# A helical minibinder against a bacterial nucleotidyltransferase

The target was a nucleotidyltransferase from the Terrabacteria group, possibly one domain of a larger protein.

Target sequence: MLRDIAVGDRPLARGRLIAEIRAFLRRTGATEAILFGSYARGEARTWSDVDLIVISPRFQNLRFLDRLPALYDAWSILRPYPELLAYTPEEFEEARKQLGIERVAYREGIRITVDQPEAT

Starting sequence of the 80-residue binder: SLKLSPRVVELLKELIRTVEGIDQAPNPKAAYLESFRLGREAKRELPPTPASEVAHIISKVAGGLKKELEKLKEIVKASQ

Co-folded model of the target and the binder:
Amino acid sequence: MLRDIAVGDRPLARGRLIAEIRAFLRRTGATEAILFGSYARGEARTWSDVDLIVISPRFQNLRFLDRLPALYDAWSILRPYPELLAYTPEEFEEARKQLGIERVAYREGIRITVDQPEAT
Amino acid sequence: SLKLSPRVVELLKELIRTVEGIDQAPNPKAAYLESFRLGREAKRELPPTPASEVAHIISKVAGGLKKELEKLKEIVKASQ
């Protein structure tokens, strides 16, 4: 059952959203996500979905669409709902070299981890 | 309950077609991203209510949850 923790017609506070994303990462066994889009920019509206890239080596033997059902099943809050992209570390490193959403997320997103920040 | 505009109905029909065909699309990832675009456009045309069940169903269908697809089809049918 999805929890409704949002208040009225306001977007969820970003700090609260980040805490929920960490809990989501723990439930899925993924250790890294990048929050991007309107929530990362502080421009979220009432019905904005959360733009989230999930990075995990666990995806290596799964087609892109096959990675998604378990991730969506692990999402626990009613609002916002996520728009997920799921990549292996190698896939994300290649994708961010091209013009597109992944490069924007890399440059402008908020990196979220459950453990120590990844050394870069 | 919620009466949908003709524009929203057309957007939701396109979303349904996109999701129904997603596994057989020439580029399934691009079809997945298109479902989010359609869902966002449809939600922009809904009344700004924080508990709108229709908006939540749209988000779940755009996320590829096919179990919610039948609910969305029923909503569209009831609006015509």

The target site combined a helical patch (F64, L65, L68 and Y72), a strand surface (including Y81, E83, L84, L85 and Y87) and loops bearing D9, T46, W47, D49, L78 and R79. The binder met it mainly through its second and third helices. All structures and binding outcomes described here were computed, and none was measured in an assay.

Each design introduced swaps into the best binder so far, called the parent. Swapped residues always belong to the binder.

## The strand surface and the W47 loop

The first design combined F36Y, P47G and A51K. Binder F36 had rested against target E83, while P47 and A51 had no stable contacts. These swaps made for a worse predicted binder, and the starting design remained the parent. The new tyrosine reached target L85 and the lysine grazed target W47, but the binder shifted, losing hydrogen bonds to target Y72 and Y87. Those losses may have outweighed new salt bridges to target R63 and D51.

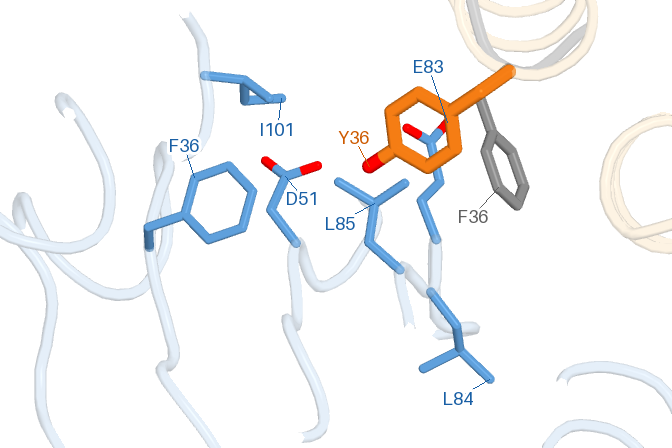
F36Y near target D51, E83, L84 and L85, with the old binder laid onto the new pose, the old side chain gray, the new one orange and target residues blue. In every panel, a dashed line is a polar contact in that particular model; the text counts only contacts that most of the models share.

Next came L33Q, T49V and P50V. Of the original residues, only L33 reached the target, brushing its L85. The variant was predicted to engage the target about as strongly as the parent did, and was not kept. Glutamine lay more fully against target L85 and neither valine found a partner, so the interface had changed little.

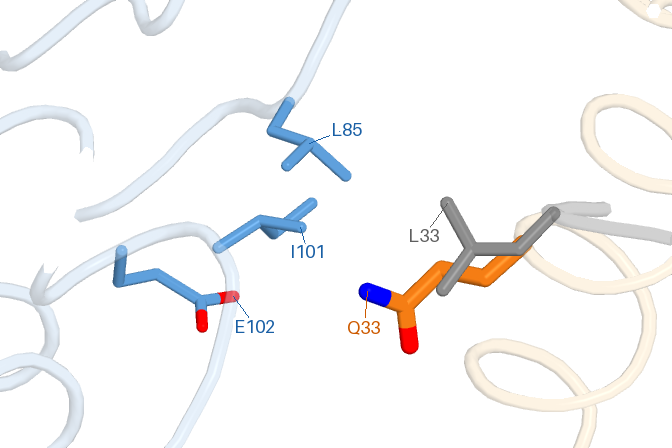
L33Q beside target L85, I101 and E102.

Another design joined F36Y with P50Q and A55Y. Binder F36 had contacted target E83, A55 had contacted target W47, and P50 had no partner. All told, this variant was expected to bind more weakly, and it was discarded. The tyrosines hydrogen-bonded to the target backbone at E83 and W47, and the glutamine skimmed W47, while binder S52 lost that tryptophan. With more contacts gained than lost, the decline had no clear explanation.

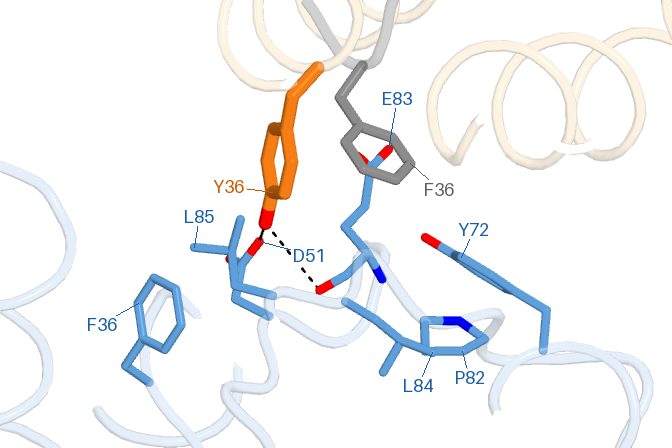
F36Y among target D51, Y72, P82, E83, L84 and L85.

## The third helix and target R79

The single swap H56D replaced a histidine that lay against target W47, L78 and R79. Scoring suggested better binding, and this design became the parent. The aspartate gave up the histidine's packing and formed a salt bridge with target R79. A negative charge probably complemented that arginine better than a mostly neutral ring had.

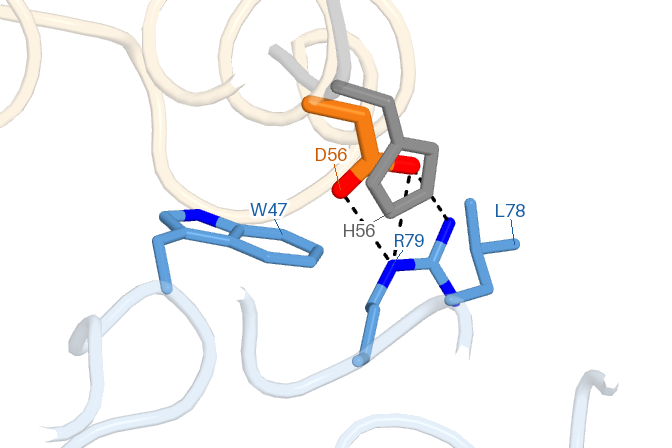
H56D with target W47, L78 and R79.

The neighbouring swap I57M altered a residue with no lasting target contact. The predicted outcome was essentially no change, and the parent stood. Methionine also made no contact, so the exchange of hydrophobic side chains probably went unfelt at the interface.

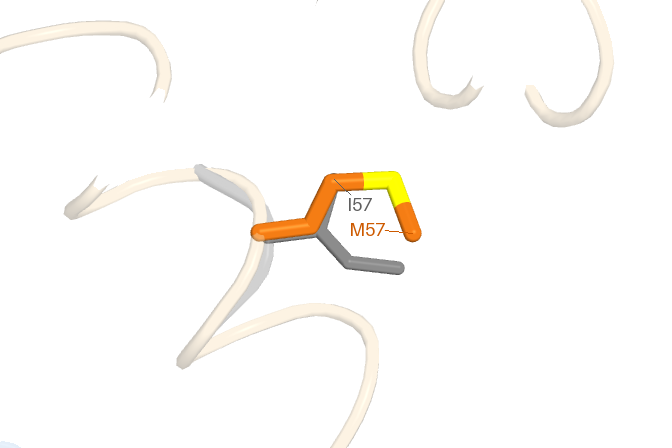
I57M, with no target residue close enough to be drawn.

K29P, D56L and K67S were then made together. Binder K29 had touched target F64 and hydrogen-bonded to target Y87, D56 had paired with target R79, and K67 had no partner. The result was a worse predicted binder, which was set aside. Proline retained target F64 and leucine met target L78 and Y81, but the hydrogen bond and salt bridge both disappeared. Losing the bridge was a plausible cause, given the H56D result, although proline could also have strained the helix.

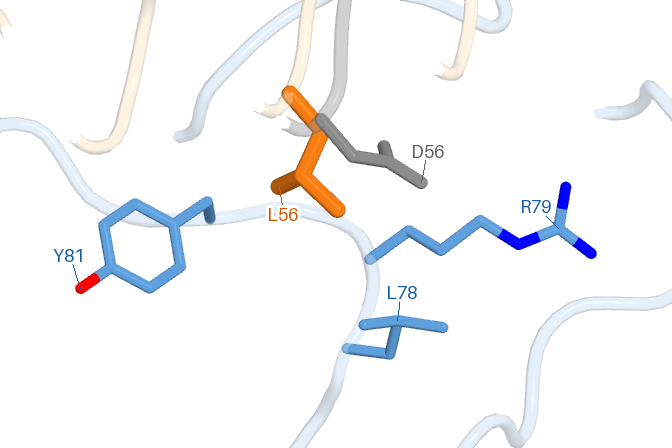
D56L near target L78, R79 and Y81.

## The second helix across the helical patch and strands

The following design carried K29M, F36L and R40Q. Binder K29 had contacted target F64 and Y87, F36 had leaned on target E83, and R40 had formed a salt bridge with that glutamate. In the model, this variant engaged the target about as strongly as the parent, which was retained. Methionine kept target F64 without the bond to Y87, leucine stayed against target E83, and glutamine hydrogen-bonded to it. Neither the lysine's hydrogen bond nor the arginine's charge appeared essential, though a new contact between binder I22 and target L65 may have compensated.

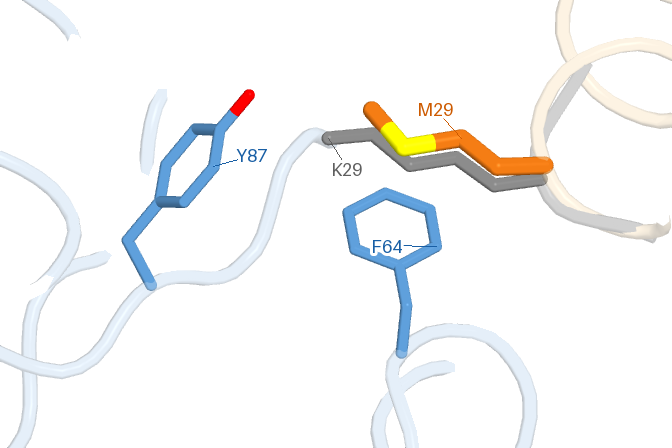
K29M beside target F64 and Y87.

R40Y, made alone, again replaced the arginine paired with target E83. Overall, the variant was computed to bind no differently, and it was not adopted. The tyrosine and binder R44 settled against target W47, which binder S52 and A55 no longer touched. The salt bridge thus seemed dispensable, at least when other packing took its place.

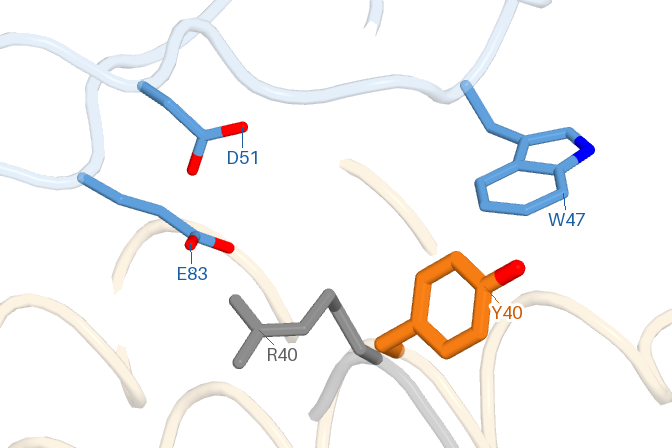
R40Y with target W47, D51 and E83.

Y32I, L33A and R40L followed. Binder Y32 had nestled among target F64, L65, L68 and Y72, hydrogen-bonding to Y72 and the L84 backbone. Binder L33 had grazed target L85, and R40 had paired with target E83. Scoring suggested far poorer binding, so the parent was kept. Isoleucine held only target L65 and L68, alanine made no contact, and leucine brushed target W47 and D49. The binder also moved, breaking the bridge from its D56 to target R79. Since position 40 had tolerated other swaps, loss of the tyrosine was the likeliest cause, though it was not isolated here.

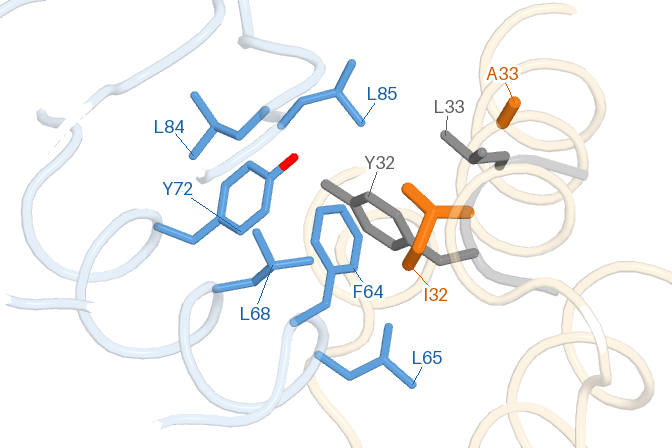
Y32I and L33A facing target F64, L65, L68, Y72, L84 and L85.

## The ends of the third helix

The next swaps were P50E, S52R and G63A. Binder P50 had no partner, S52 had rested on target W47, and G63 had only skimmed target Y72 and Y81. The predicted outcome was an improvement, and all three passed into the new parent. Arginine formed a salt bridge with target D9 and lay along target R79 despite their like charges. Alanine fitted against both target tyrosines, while glutamate made no contact. The bridge and the added methyl group, which also favors a helix, may each have helped.

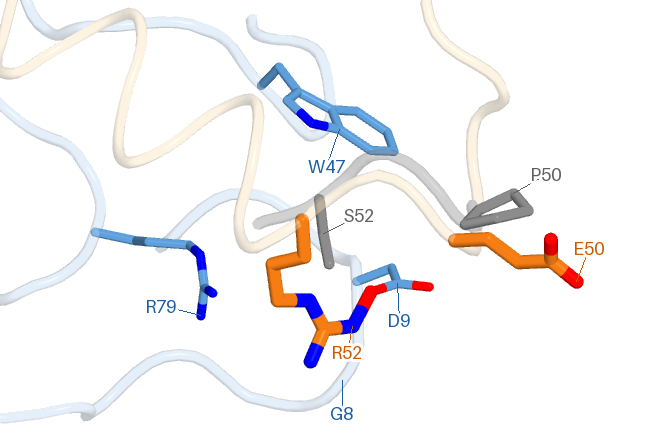
S52R and P50E near target G8, D9, W47 and R79.

F36Y returned alongside P47V and P48W. Binder F36 had touched target E83, P47 had no partner, and P48 had grazed target W47. Together they made for a far worse predicted binder and were dropped. Tyrosine stayed on target E83, valine found no partner, and tryptophan met target D9. These contacts did not explain so large a decline. Every design containing F36Y had fared worse, but always with other swaps present.

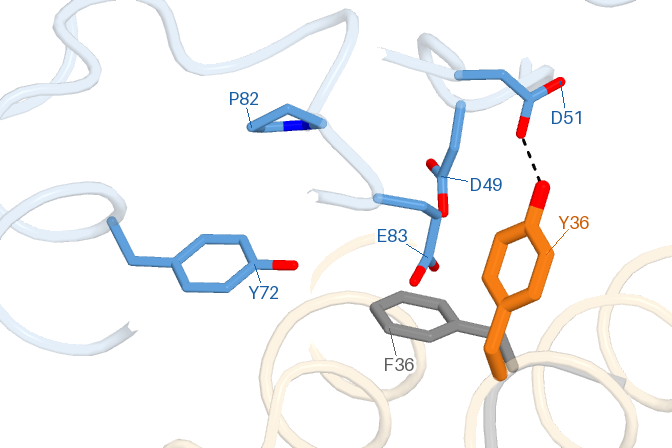
F36Y near target D49, D51, Y72, P82 and E83.

G64V changed a loop glycine that had no stable target contact. The variant was expected to engage the target about as strongly as the parent, and was not carried forward. Valine likewise stayed clear of the target, which probably explained its neutrality, although binder Y32 gained some contact with target L84.

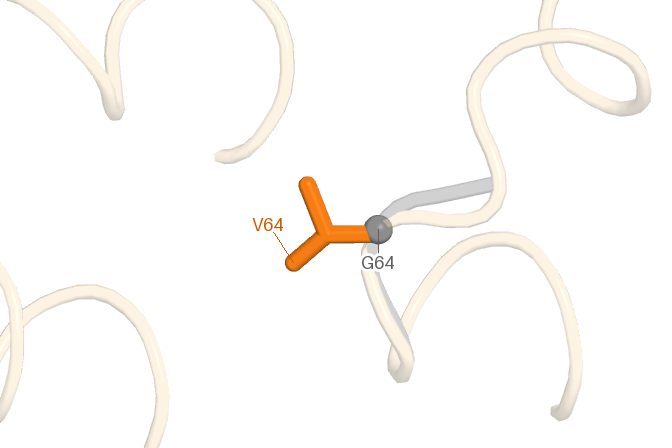
G64V, with no target residue near enough to be shown.

G64V was then combined with F36N and P48Y. Binder G64 had no partner, F36 had contacted target E83, and P48 had lightly touched target W47. Taken together, the variant was predicted to bind more strongly, and it became the parent. Tyrosine spread across target D9, T46 and W47, asparagine remained against target E83, and valine still made no contact. Binder S59 lost its hydrogen bond to target D49. The tyrosine's broad packing was an attractive explanation, but its effect could not be separated from that of F36N.

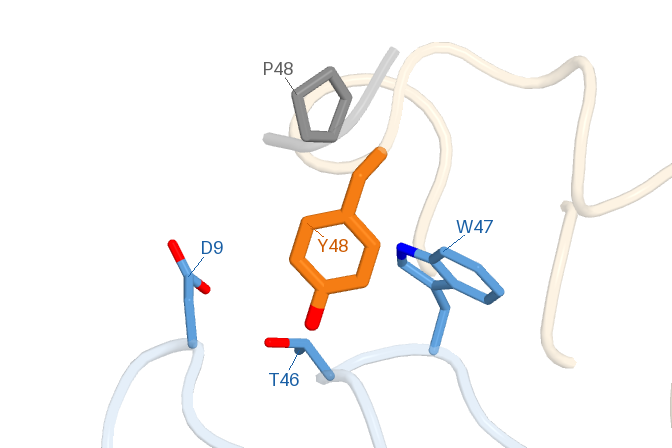
P48Y against target D9, T46 and W47.

## Aromatic and charged contacts across both helices

Y32L, R52E and S59F were introduced together. Binder Y32 had bound the helical patch and target L84, R52 had contacted target D9 and R79, and S59 had touched target Y81. Scoring suggested poorer binding, and the parent stayed. Leucine kept target F64, L65 and L68 but made neither of the tyrosine's hydrogen bonds, and glutamate lost the bridge to target D9. Phenylalanine reached target Y72, Y81 and P82, yet the binder shifted and its Y48 left target T46 and W47. Any of these losses could have contributed.

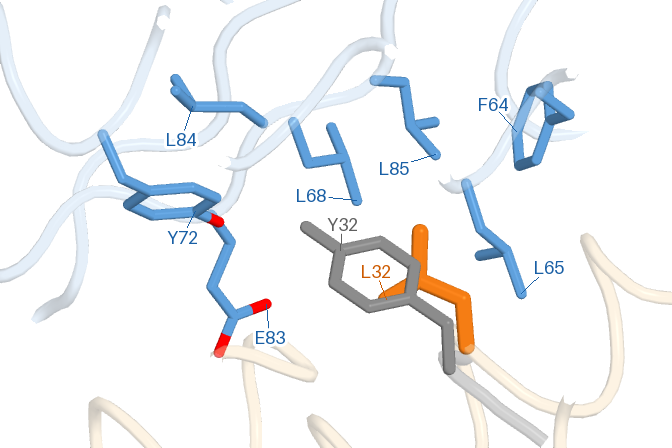
Y32L among target F64, L65, L68, Y72, E83 and L84.

A further design made the swaps R40K, Y48E and K60N. Binder R40 had paired with target E83, Y48 had covered target D9, T46 and W47, and K60 had lain against target Y81. The computed outcome was a large decline, and the swaps were not kept. Lysine formed salt bridges with target D51 and E83, while asparagine scarcely reached target Y81. Glutamate replaced the aromatic packing with a negative charge near target D9, making Y48E the likeliest, though unproven, cause.

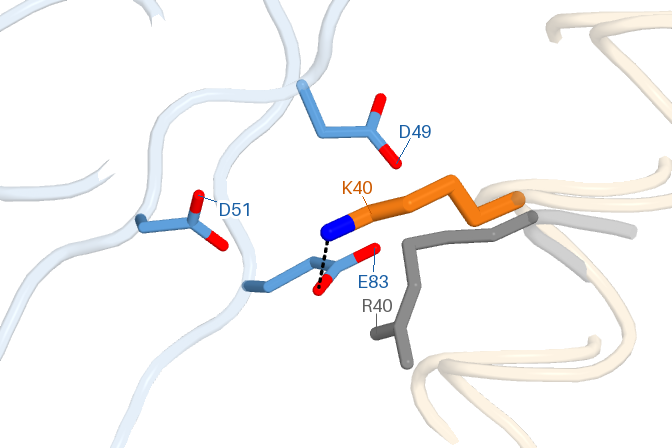
R40K with target D49, D51 and E83.

Y32A, on its own, replaced the tyrosine that contacted target F64, L65, L68, Y72 and L84. This swap made for a far worse predicted binder and was rejected. Alanine only brushed target F64, and both hydrogen bonds vanished. As with isoleucine and leucine, the result suggested that this site needed the tyrosine's combination of a large ring and a hydroxyl group.

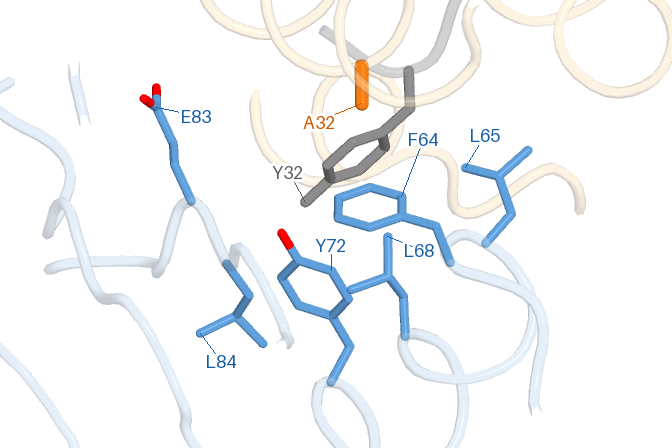
Y32A facing target F64, L65, L68, Y72, E83 and L84.

## What the target wanted from a binder

The best design carried F36N, P48Y, P50E, S52R, H56D, G63A and G64V. It was predicted to bind far better than the starting design, and its interface was modelled with confidence.

Final sequence: SLKLSPRVVELLKELIRTVEGIDQAPNPKAAYLESNRLGREAKRELPYTEAREVADIISKVAAVLKKELEKLKEIVKASQ

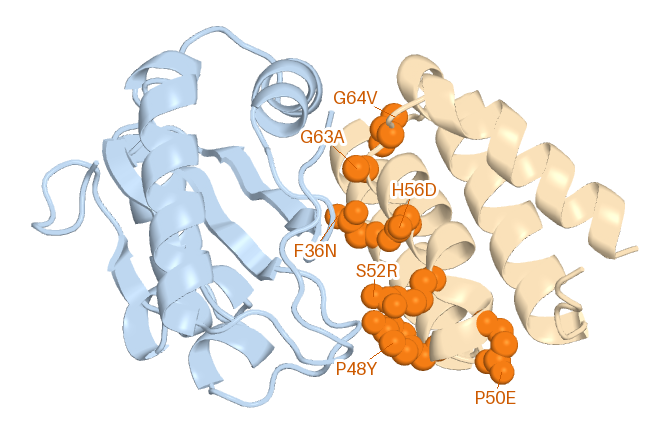
The whole final complex, with the target pale blue, the binder pale orange and side chains that differ from the start shown as orange spheres.

The predictions favored a tyrosine at binder position 32, filling the target's helical patch and hydrogen-bonding to its Y72 and L84 backbone, and an aspartate at position 56, opposite target R79. Both preferences rested on single swaps. Combined swaps lent weaker support to tyrosine at binder position 48 over target T46 and W47, arginine at 52 toward target D9, and alanine at 63 against target Y72. Binder positions 40, 57 and 64 tolerated the single swaps tried, and position 36 accommodated leucine or asparagine in combination.

The predictions argued most clearly against shrinking binder Y32. They also cautioned, from combined swaps only, against acidic side chains facing target D9, leucine at binder position 56 and tyrosine at 36. Extra contacts did not reliably improve predicted binding, particularly when the binder shifted away from those it already held.